Redesigning a nanobody against a Pseudomonas XRE family regulator

The target was an XRE family transcriptional regulator from Pseudomonas, or possibly one domain of it: MRHLVITGFYPDEKQDDSLQFELAVKDYELNQALAQLTESKTLEELEPGELELTEHQVRQVADLLKIDFPDGLEYFIGARAGA

The starting binder was a 120-residue nanobody: EVQLVESGGGVVQPGRSLRLSCAASGFTFSRAQMHWVRQAPGKGLEWIGWIINDGRTEYNPSLKSLVTISRDDSTNTLYLQMNSLRAEDTAIYYCARRIRRPTSPEGGYWGKGTLVTVSS

Structure prediction before any mutation:
């Protein structure tokens, strides 16, 4: 079953591509809400790969998931193969 | 200057395996997030997967069973292993560093690509 993962990385000028933040979203209904929020699609319609989130989208996703995202990072969302 | 040079492409028969290489220079490869992306004739870009500095990989779910990405930090080389090749795997294969939109060239560093043709 596909699920979404949110990852955070430093901006490119740091020249350090290490993973700084990772959150796997396992709940099916939250994943459908995230796909709709970020791309206006169902989870099954998402293109593979990573989508960079805008600042507005990061705030919307934070509200949806009830979490805080660390400052100073660029955030991405992408589908992963299920366990 | 960031440079990425893919190699290993060519004509292969269906059912065969192929390993592509990407030689990297101009940045600290051992700290880099690297990607493979392909583009079939007349199609858009299709993300294959990424590998980060500690060797962890993530793959396009539809390709996960067919491909393996690896890295060799001692030679600054990224690899893509492809198995059980089919005609639909015919594409130009690109390596890329830190792409922001994997289905678009915007925001990343890309190689020139290497052509793989799967044909009888």
């Amino acid at each position: 079953m596909r699920h979404l993962v949110i990852t955070g990385f430093y901006p490119d000028e740091k020249q350090d591509d290490s993973l700084q933040f990772e959150l796997a979203v396992k709940d099916y209904e939250l994943n459908q809400a995230l796909a709709q929020l970020t791309e206006s699609k169902t989870l099954e319609e998402l293109e593979p790969g990573e989508l960079e989130l805008t600042e507005h989208q990061v705030r919307q996703v934070a509200d949806l998931l009830k979490i805080d995202f660390p400052d100073g990072l660029e955030y991405f969302i992408g589908a992963r193969a299920g366990a | 200057e960031v440079q990425l040079v893919e190699s290993g492409g060519g004509v292969v028969q269906p059912g065969r395996s192929l390993r592509l290489s990407c030689a990297a220079s101009g940045f600290t490869f051992s700290r880099a997030q690297m990607h493979w992306v392909r583009q079939a004739p007349g199609k858009g870009l299709e993300w294959i997967g990424w590998i980060i500095n500690d060797g962890r990989t993530e793959y396009n779910p539809s390709l996960k069973s067919l491909v393996t990405i690896s890295r060799d930090d001692s030679t600054n080389t990224l690899y893509l292993q492809m198995n059980s090749l089919r005609a639909e795997d015919t594409a130009i294969y690109y390596c890329a560093r830190r792409i922001r939109r994997p289905t678009s060239p915007e925001g990343g560093y890309w190689g020139k690509g290497t052509l793989v043709t799967v044909s009888s």

The site was rich in acidic residues. One stretch of the target ran from Phe9 to Leu19 and included Asp12, Asp16 and Asp17. A second, the loop from Pro48 to Glu52, carried two glutamates, while strands contributed Glu22, Glu74, Phe76 and Arg80.

Every structure and every gain, loss or tie described here was computed rather than measured. Each design was made by mutating the best one so far, called the reference. Residues are numbered sequentially along each chain, without an antibody numbering scheme.

1. The predicted effect of T28I on binding was neutral. Neither threonine nor isoleucine at this CDR1 position made a lasting contact with the target. Elsewhere, binder Arg31 lost its hydrogen bond to target Ser18 and binder Pro61 left target Ala81, at no apparent cost. The starting design remained the reference.

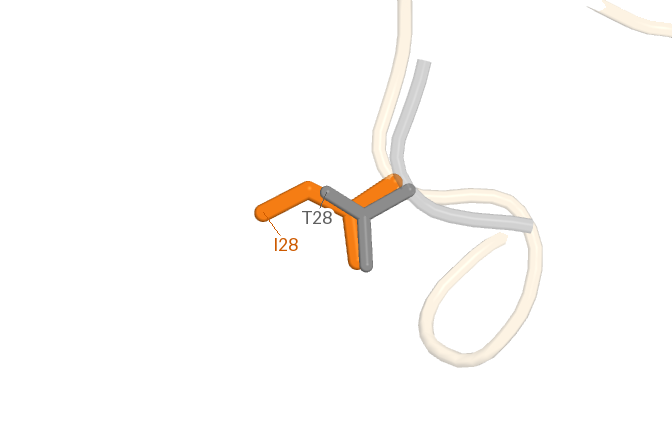
T28I, with the old side chain in gray and the new one in orange; target residues, blue in these close-ups, are too distant to appear here. Here and below, any dashes link polar atoms that lie close in one sampled model; only those that persist from model to model count as bonds in the text.

2. The R31K/I52L/S104D variant was predicted to bind more tightly than the reference, and replaced it. In CDR1, Lys31 kept a backbone hydrogen bond with target Asp17 and rested against target Asp16, giving up the arginine's salt bridge there and its hydrogen bond to target Ser18. In CDR2, Ile52 had lain against target Leu19, whereas Leu52 met target Phe9. CDR3 position 104 had no stable contact before or after. The gain could not be assigned to any one mutation.

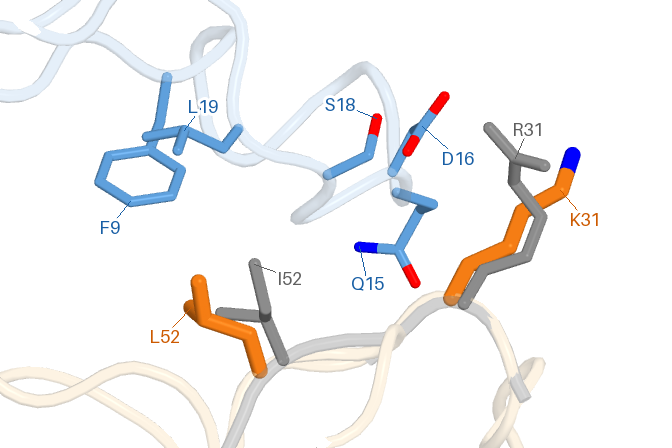
R31K and I52L, with target Phe9, Gln15, Asp16, Ser18 and Leu19.

3. In the model, Q33L appeared favorable to binding, and it was carried forward. Like the glutamine, this CDR1 leucine touched target Asp17 and hydrogen-bonded to it through the backbone, but it also reached target Phe9. A nonpolar side chain plausibly suited that aromatic neighbor better. Binder Arg97 and Tyr109 also gained a salt bridge and a hydrogen bond, respectively, to target Asp12.

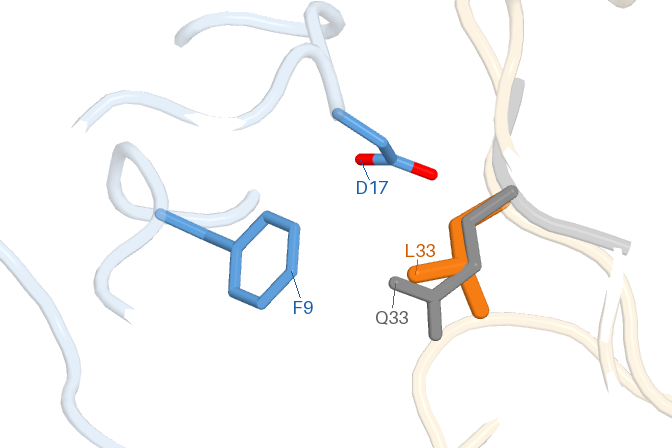
Q33L, with target Phe9 and Asp17.

4. For F27N/L33A/R101N, the computed verdict was strongly unfavorable. In the reference, CDR1's Phe27 grazed target Gln15 and its Leu33 sat against target Phe9 and Asp17, while CDR3's Arg101 paired with target Glu39 and touched target Leu51. The variant could not be placed reliably on the target, so there were no new contacts to explain the loss.

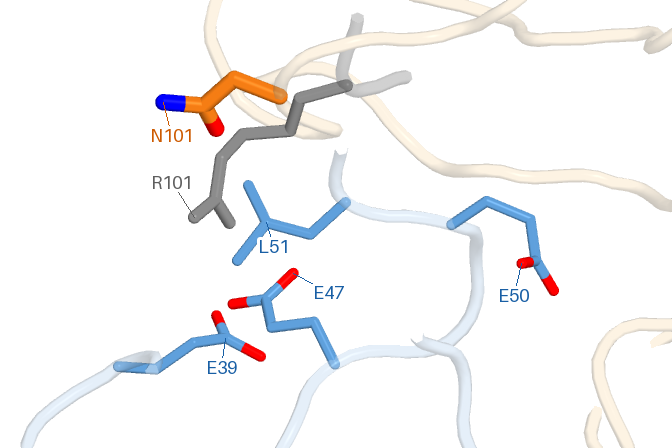
R101N, with target Glu39, Glu47, Glu50 and Leu51.

5. I99E was expected to make the binder far inferior to the reference. Ile99 in CDR3 only brushed target Phe76, and the glutamate found no stable partner. Binder Arg97 and Tyr109 lost their bonds to target Asp12, and binder Arg100 lost its backbone hydrogen bond with target Glu52. A negative charge near so acidic a surface may have unsettled the loop.

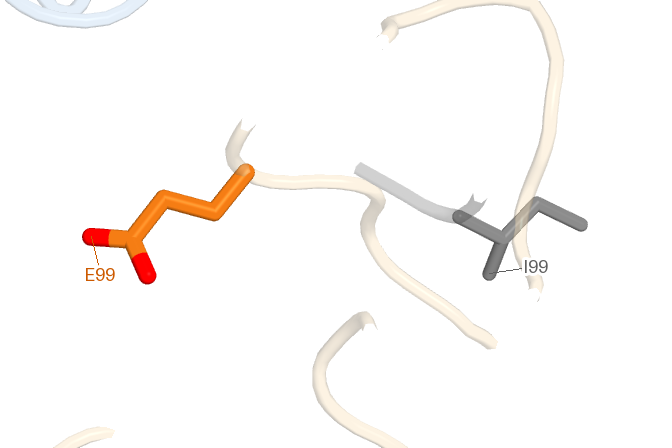
I99E, with the old binder laid onto the new pose and no target residue near enough to draw.

6. With L52I/I99G, the prediction left the reference as much the better binder. The mutations replaced the CDR2 leucine that touched target Phe9 and removed the CDR3 side chain near target Phe76. No trustworthy complex emerged. Glycine may have loosened CDR3, but its effect could not be separated from the reversion at position 52.

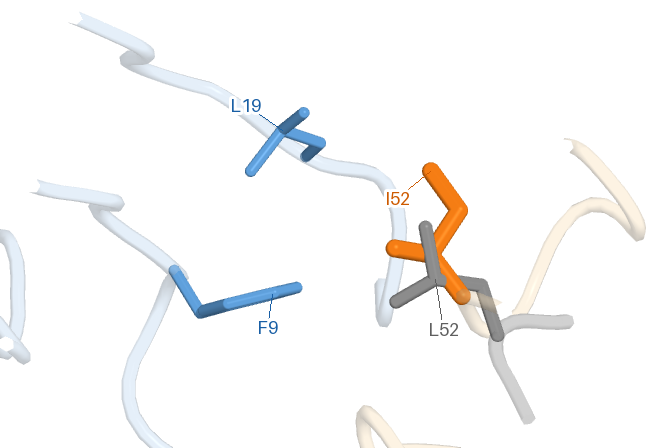
L52I, with target Phe9 and Leu19.

7. The modelled effect of L33Y/W50N/Y109N was highly unfavorable. Binder Tyr33 reached target Thr7, Phe9 and Leu19 and hydrogen-bonded to target Glu22, but binder positions 31 and 33 both lost their backbone bonds to target Asp17. In CDR2, Asn50 lacked the tryptophan's hydrogen bond to target Glu50, and in CDR3, Asn109 lacked the tyrosine's to target Asp12. The new contacts apparently did not make up for the old.

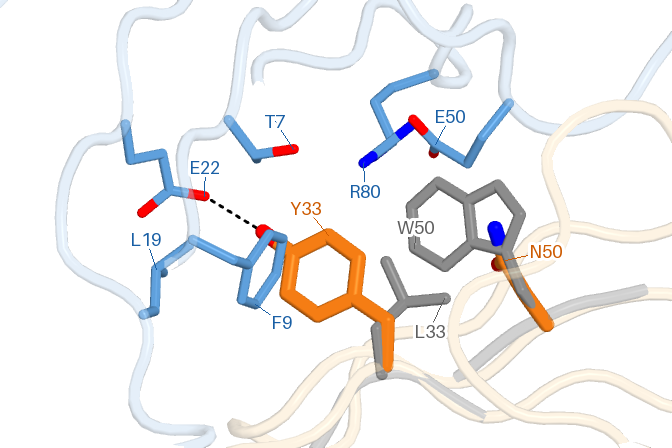
L33Y and W50N, with the old binder laid onto the new pose, beside target Thr7, Phe9, Leu19, Glu22, Glu50 and Arg80.

8. The K31R variant was predicted to bind far less tightly than the reference. Restoring the CDR1 arginine brought back its salt bridge with target Asp16. However, binder Leu33 lost both its packing and its backbone bond with target Asp17, and binder Trp50 lost its hydrogen bond to target Glu50. In this background, the salt bridge may have come at the expense of the surrounding fit.

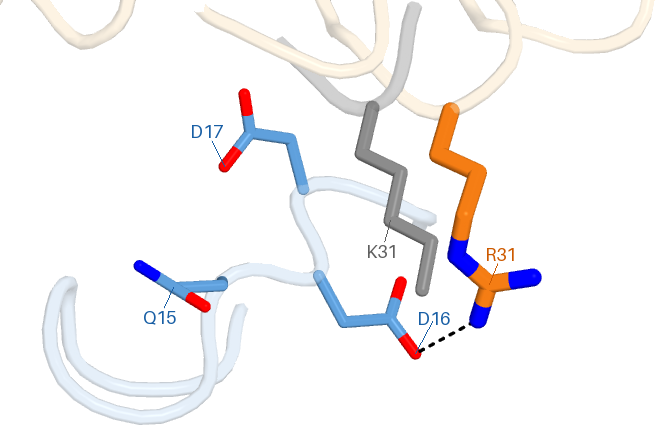
K31R, with target Gln15, Asp16 and Asp17.

9. T28I/P105R seemed, by computation, to favor binding, and this design became the reference. Binder position 28 skimmed target Gln15 with either side chain, and CDR3 position 105 held no contact either way. Binder Trp50 traded its bond to target Glu50 for packing against target Phe9. The contacts did not clearly explain the gain. The earlier tie for T28I hinted that the added positive charge mattered, but that tie came from a different background.

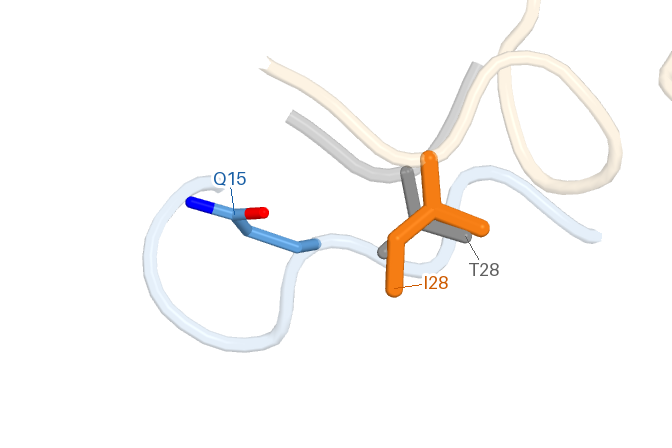
T28I, with target Gln15.

10. K31R was evaluated again on the new reference, and the computed call was neutral. The arginine kept the backbone bond with target Asp17 but made neither the lysine's contact with target Asp16 nor a salt bridge. This time binder Leu33 kept its hold on target Asp17, which may explain why the same mutation cost so much less. Lys31 stayed.

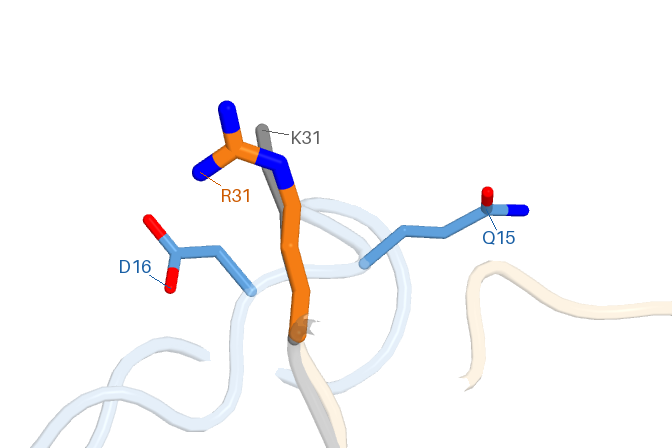
K31R, with target Gln15 and Asp16.

11. R98L was expected to make the binder inferior to the reference. Arg98 in CDR3 formed salt bridges with target Asp12, Asp17 and Glu74 and a hydrogen bond to the backbone of target Tyr10. Leucine, with no charge or side-chain donor, kept only the packing against target Asp12. Binder Arg97 also lost its salt bridge to that aspartate.

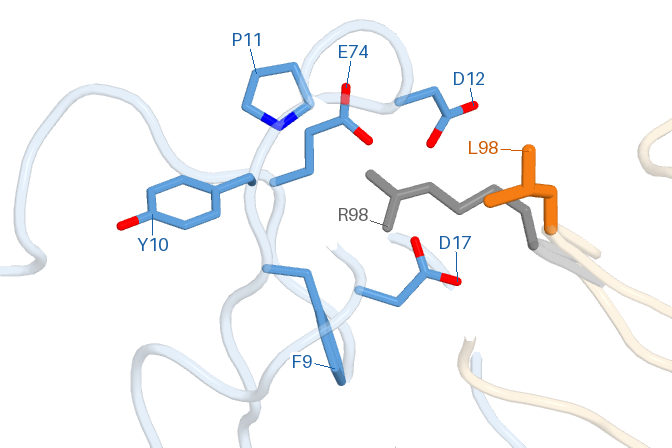
R98L, with target Phe9, Tyr10, Pro11, Asp12, Asp17 and Glu74.

12. Against R98Y, the reference remained by far the better predicted binder. The tyrosine lay against target Asp12 and Asp17 but reproduced none of the arginine's polar bonds. Binder Arg97 lost its salt bridge to target Asp12, and binder Arg100 lost its salt bridge and backbone bond with target Glu52. A rigid, neutral ring seemed to disturb more of CDR3 than leucine had.

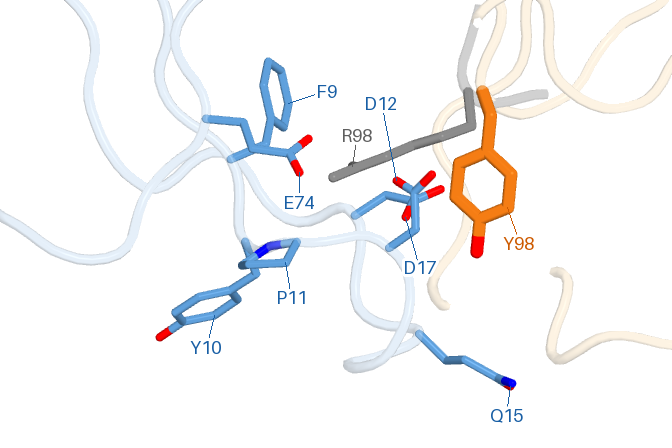
R98Y, with target residues including Tyr10, Asp12, Asp17 and Glu74.

13. The computed effect of A32N/R98I was severely unfavorable. Ala32 in CDR1 had made only glancing contact with target Asp17, whereas binder Arg98 had engaged the whole acidic cluster. No reliable binding arrangement was found. The result fitted the other replacements of Arg98, although A32N may have contributed.

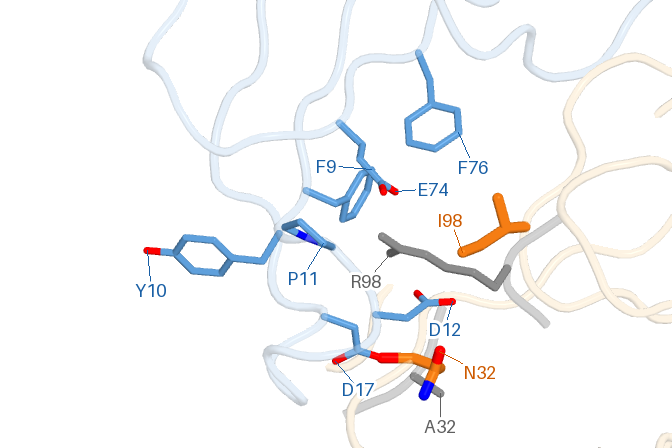
R98I and A32N, with target residues including Tyr10, Asp12, Asp17, Glu74 and Phe76.

14. The complex with the R101G variant was modelled as tighter than that of the reference, and the mutation was kept. This CDR3 arginine had formed a salt bridge with target Glu39 and leaned on target Leu51, while glycine only grazed target Glu50 and Leu51. Next door, binder Pro102 gained contact with target Pro48. Glycine's small size and flexible backbone may have let the two loops settle together.

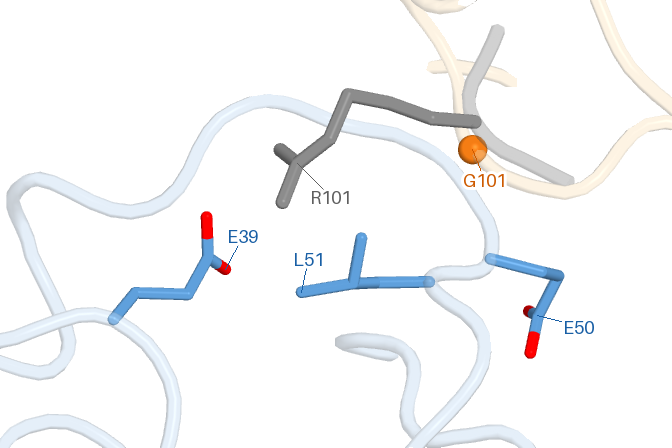
R101G, with target Glu39, Glu50 and Leu51.

15. In the prediction, A32V/L33F/Y109L appeared very damaging to binding. It enlarged two CDR1 residues beside target Asp17 and removed the CDR3 tyrosine that hydrogen-bonded to target Asp12. Crowding and the missing hydroxyl were both plausible causes, but the model gave no dependable complex in which to check them.

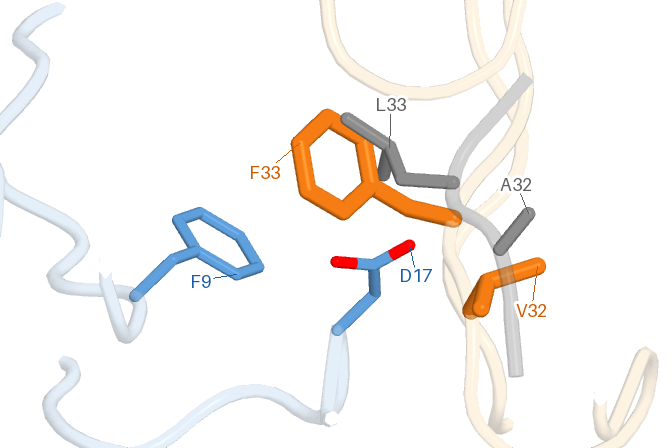
L33F and A32V, with target Phe9 and Asp17.

16. For L33K/I99D/G101Y, the computed call was strongly unfavorable. Binder Lys33 kept the contacts with target Asp17, touched target Phe9 and added a salt bridge to target Glu50. In CDR3, Asp99 and Tyr101 made only marginal contact, like the residues they replaced. Their neighbors suffered: Arg98 and Arg100 lost hydrogen bonds to the target backbone at Tyr10 and Glu52, and Pro102 left target Pro48. This suggested a disturbed CDR3, though no single mutation could be blamed.

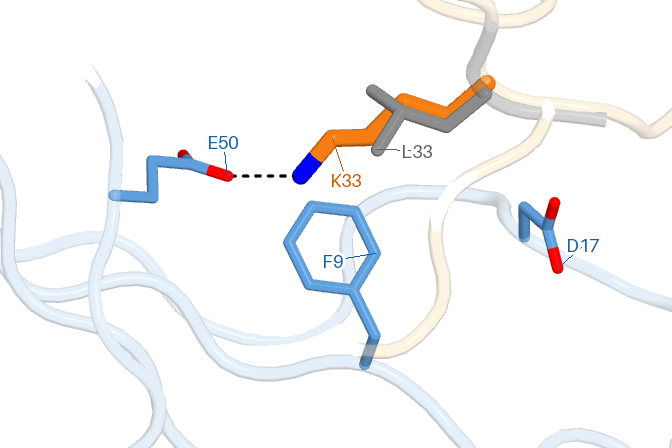
L33K, with target Phe9, Asp17 and Glu50.

17. E58T/P102F was expected to yield a poorer binder than the reference. In CDR2, Thr58 still touched target Arg80 but could not form the glutamate's salt bridge. In CDR3, Pro102 had fitted against target Pro48, Gly49 and Leu51, of which phenylalanine reached only Gly49. Either loss could have accounted for the decline.

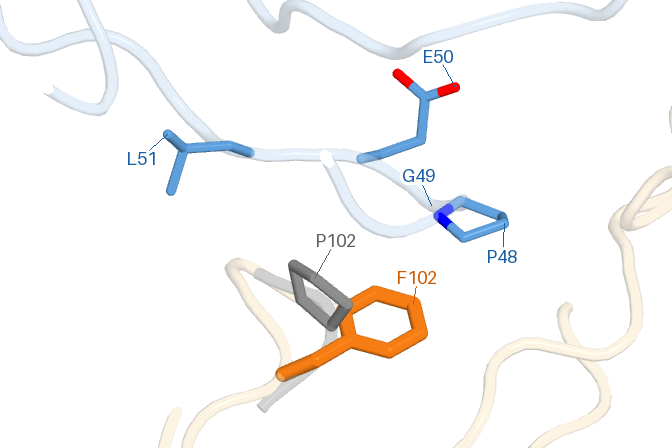
P102F, with target Pro48, Gly49, Glu50 and Leu51.

18. With R100G, the reference was predicted to remain the better binder. Glycine preserved this CDR3 position's backbone hydrogen bond with target Glu52 but lost the arginine's packing against it. The side chain, and perhaps its positive charge, seemed to add something beyond the backbone pairing.

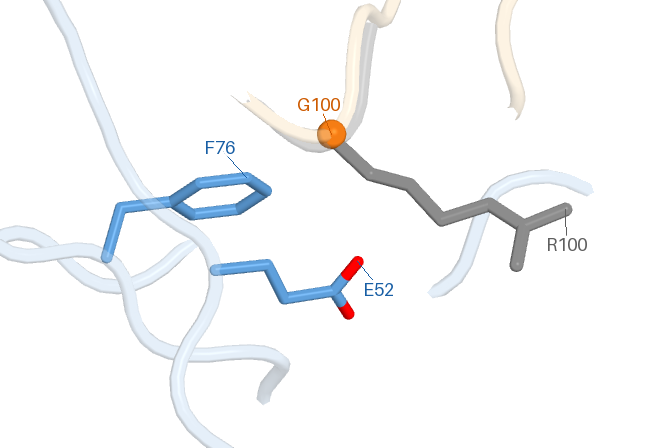
R100G, with target Glu52 and Phe76.

The best design overall was design 14, which carried T28I/R31K/Q33L/I52L/R101G/S104D/P105R. Its interface was modelled with confidence, and it was predicted to bind far better than the starting nanobody.

Its sequence was: EVQLVESGGGVVQPGRSLRLSCAASGFIFSKALMHWVRQAPGKGLEWIGWILNDGRTEYNPSLKSLVTISRDDSTNTLYLQMNSLRAEDTAIYYCARRIRGPTDREGGYWGKGTLVTVSS

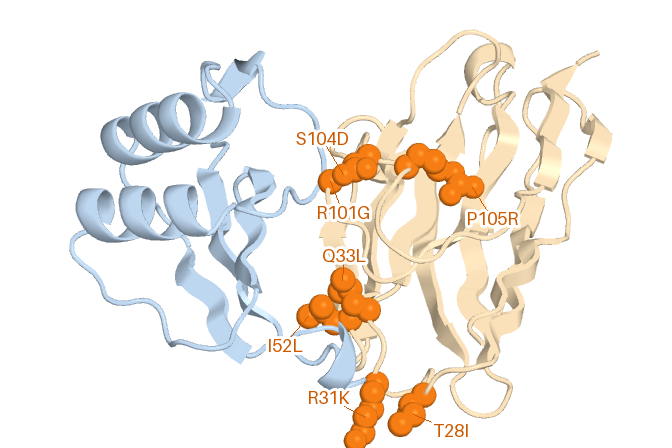
The final complex, with the target in pale blue, the binder in pale orange and the side chains that differ from the start as orange spheres.

For this target, the predictions favored well-placed positive charge in CDR3. The clearest case was binder Arg98, which bridged target Asp12, Asp17 and Glu74, supported by binder Arg97 and Tyr109. Arginine also did better than glycine at binder position 100, against target Glu52. At position 101 the preference was reversed, with glycine favored beside the Pro102 that fitted the target's loop from Pro48 to Leu51.

In CDR1, they favored leucine over glutamine at position 33, with the backbones of positions 31 and 33 both bonded to target Asp17. Lysine at 31 matched or beat arginine, depending on the background. Around these, the best design paired binder Arg56 with target Glu22, binder Glu58 with target Arg80 and binder Trp50 with target Glu50. Binder Leu52 covered target Leu19, and framework Trp47 lay on target Pro48 and Gly49, though none of these surrounding positions was tested alone.

The predictions argued against uncharged replacements for binder Arg98 and against giving up Ile99, since every design with an acid or glycine there fared far worse despite the isoleucine's slight contact. Designs with alanine, lysine or an aromatic residue at position 33, or without Tyr109, also fared badly, although always alongside other mutations. A new salt bridge was no guarantee of better predicted binding, particularly when existing backbone hydrogen bonds were lost with it.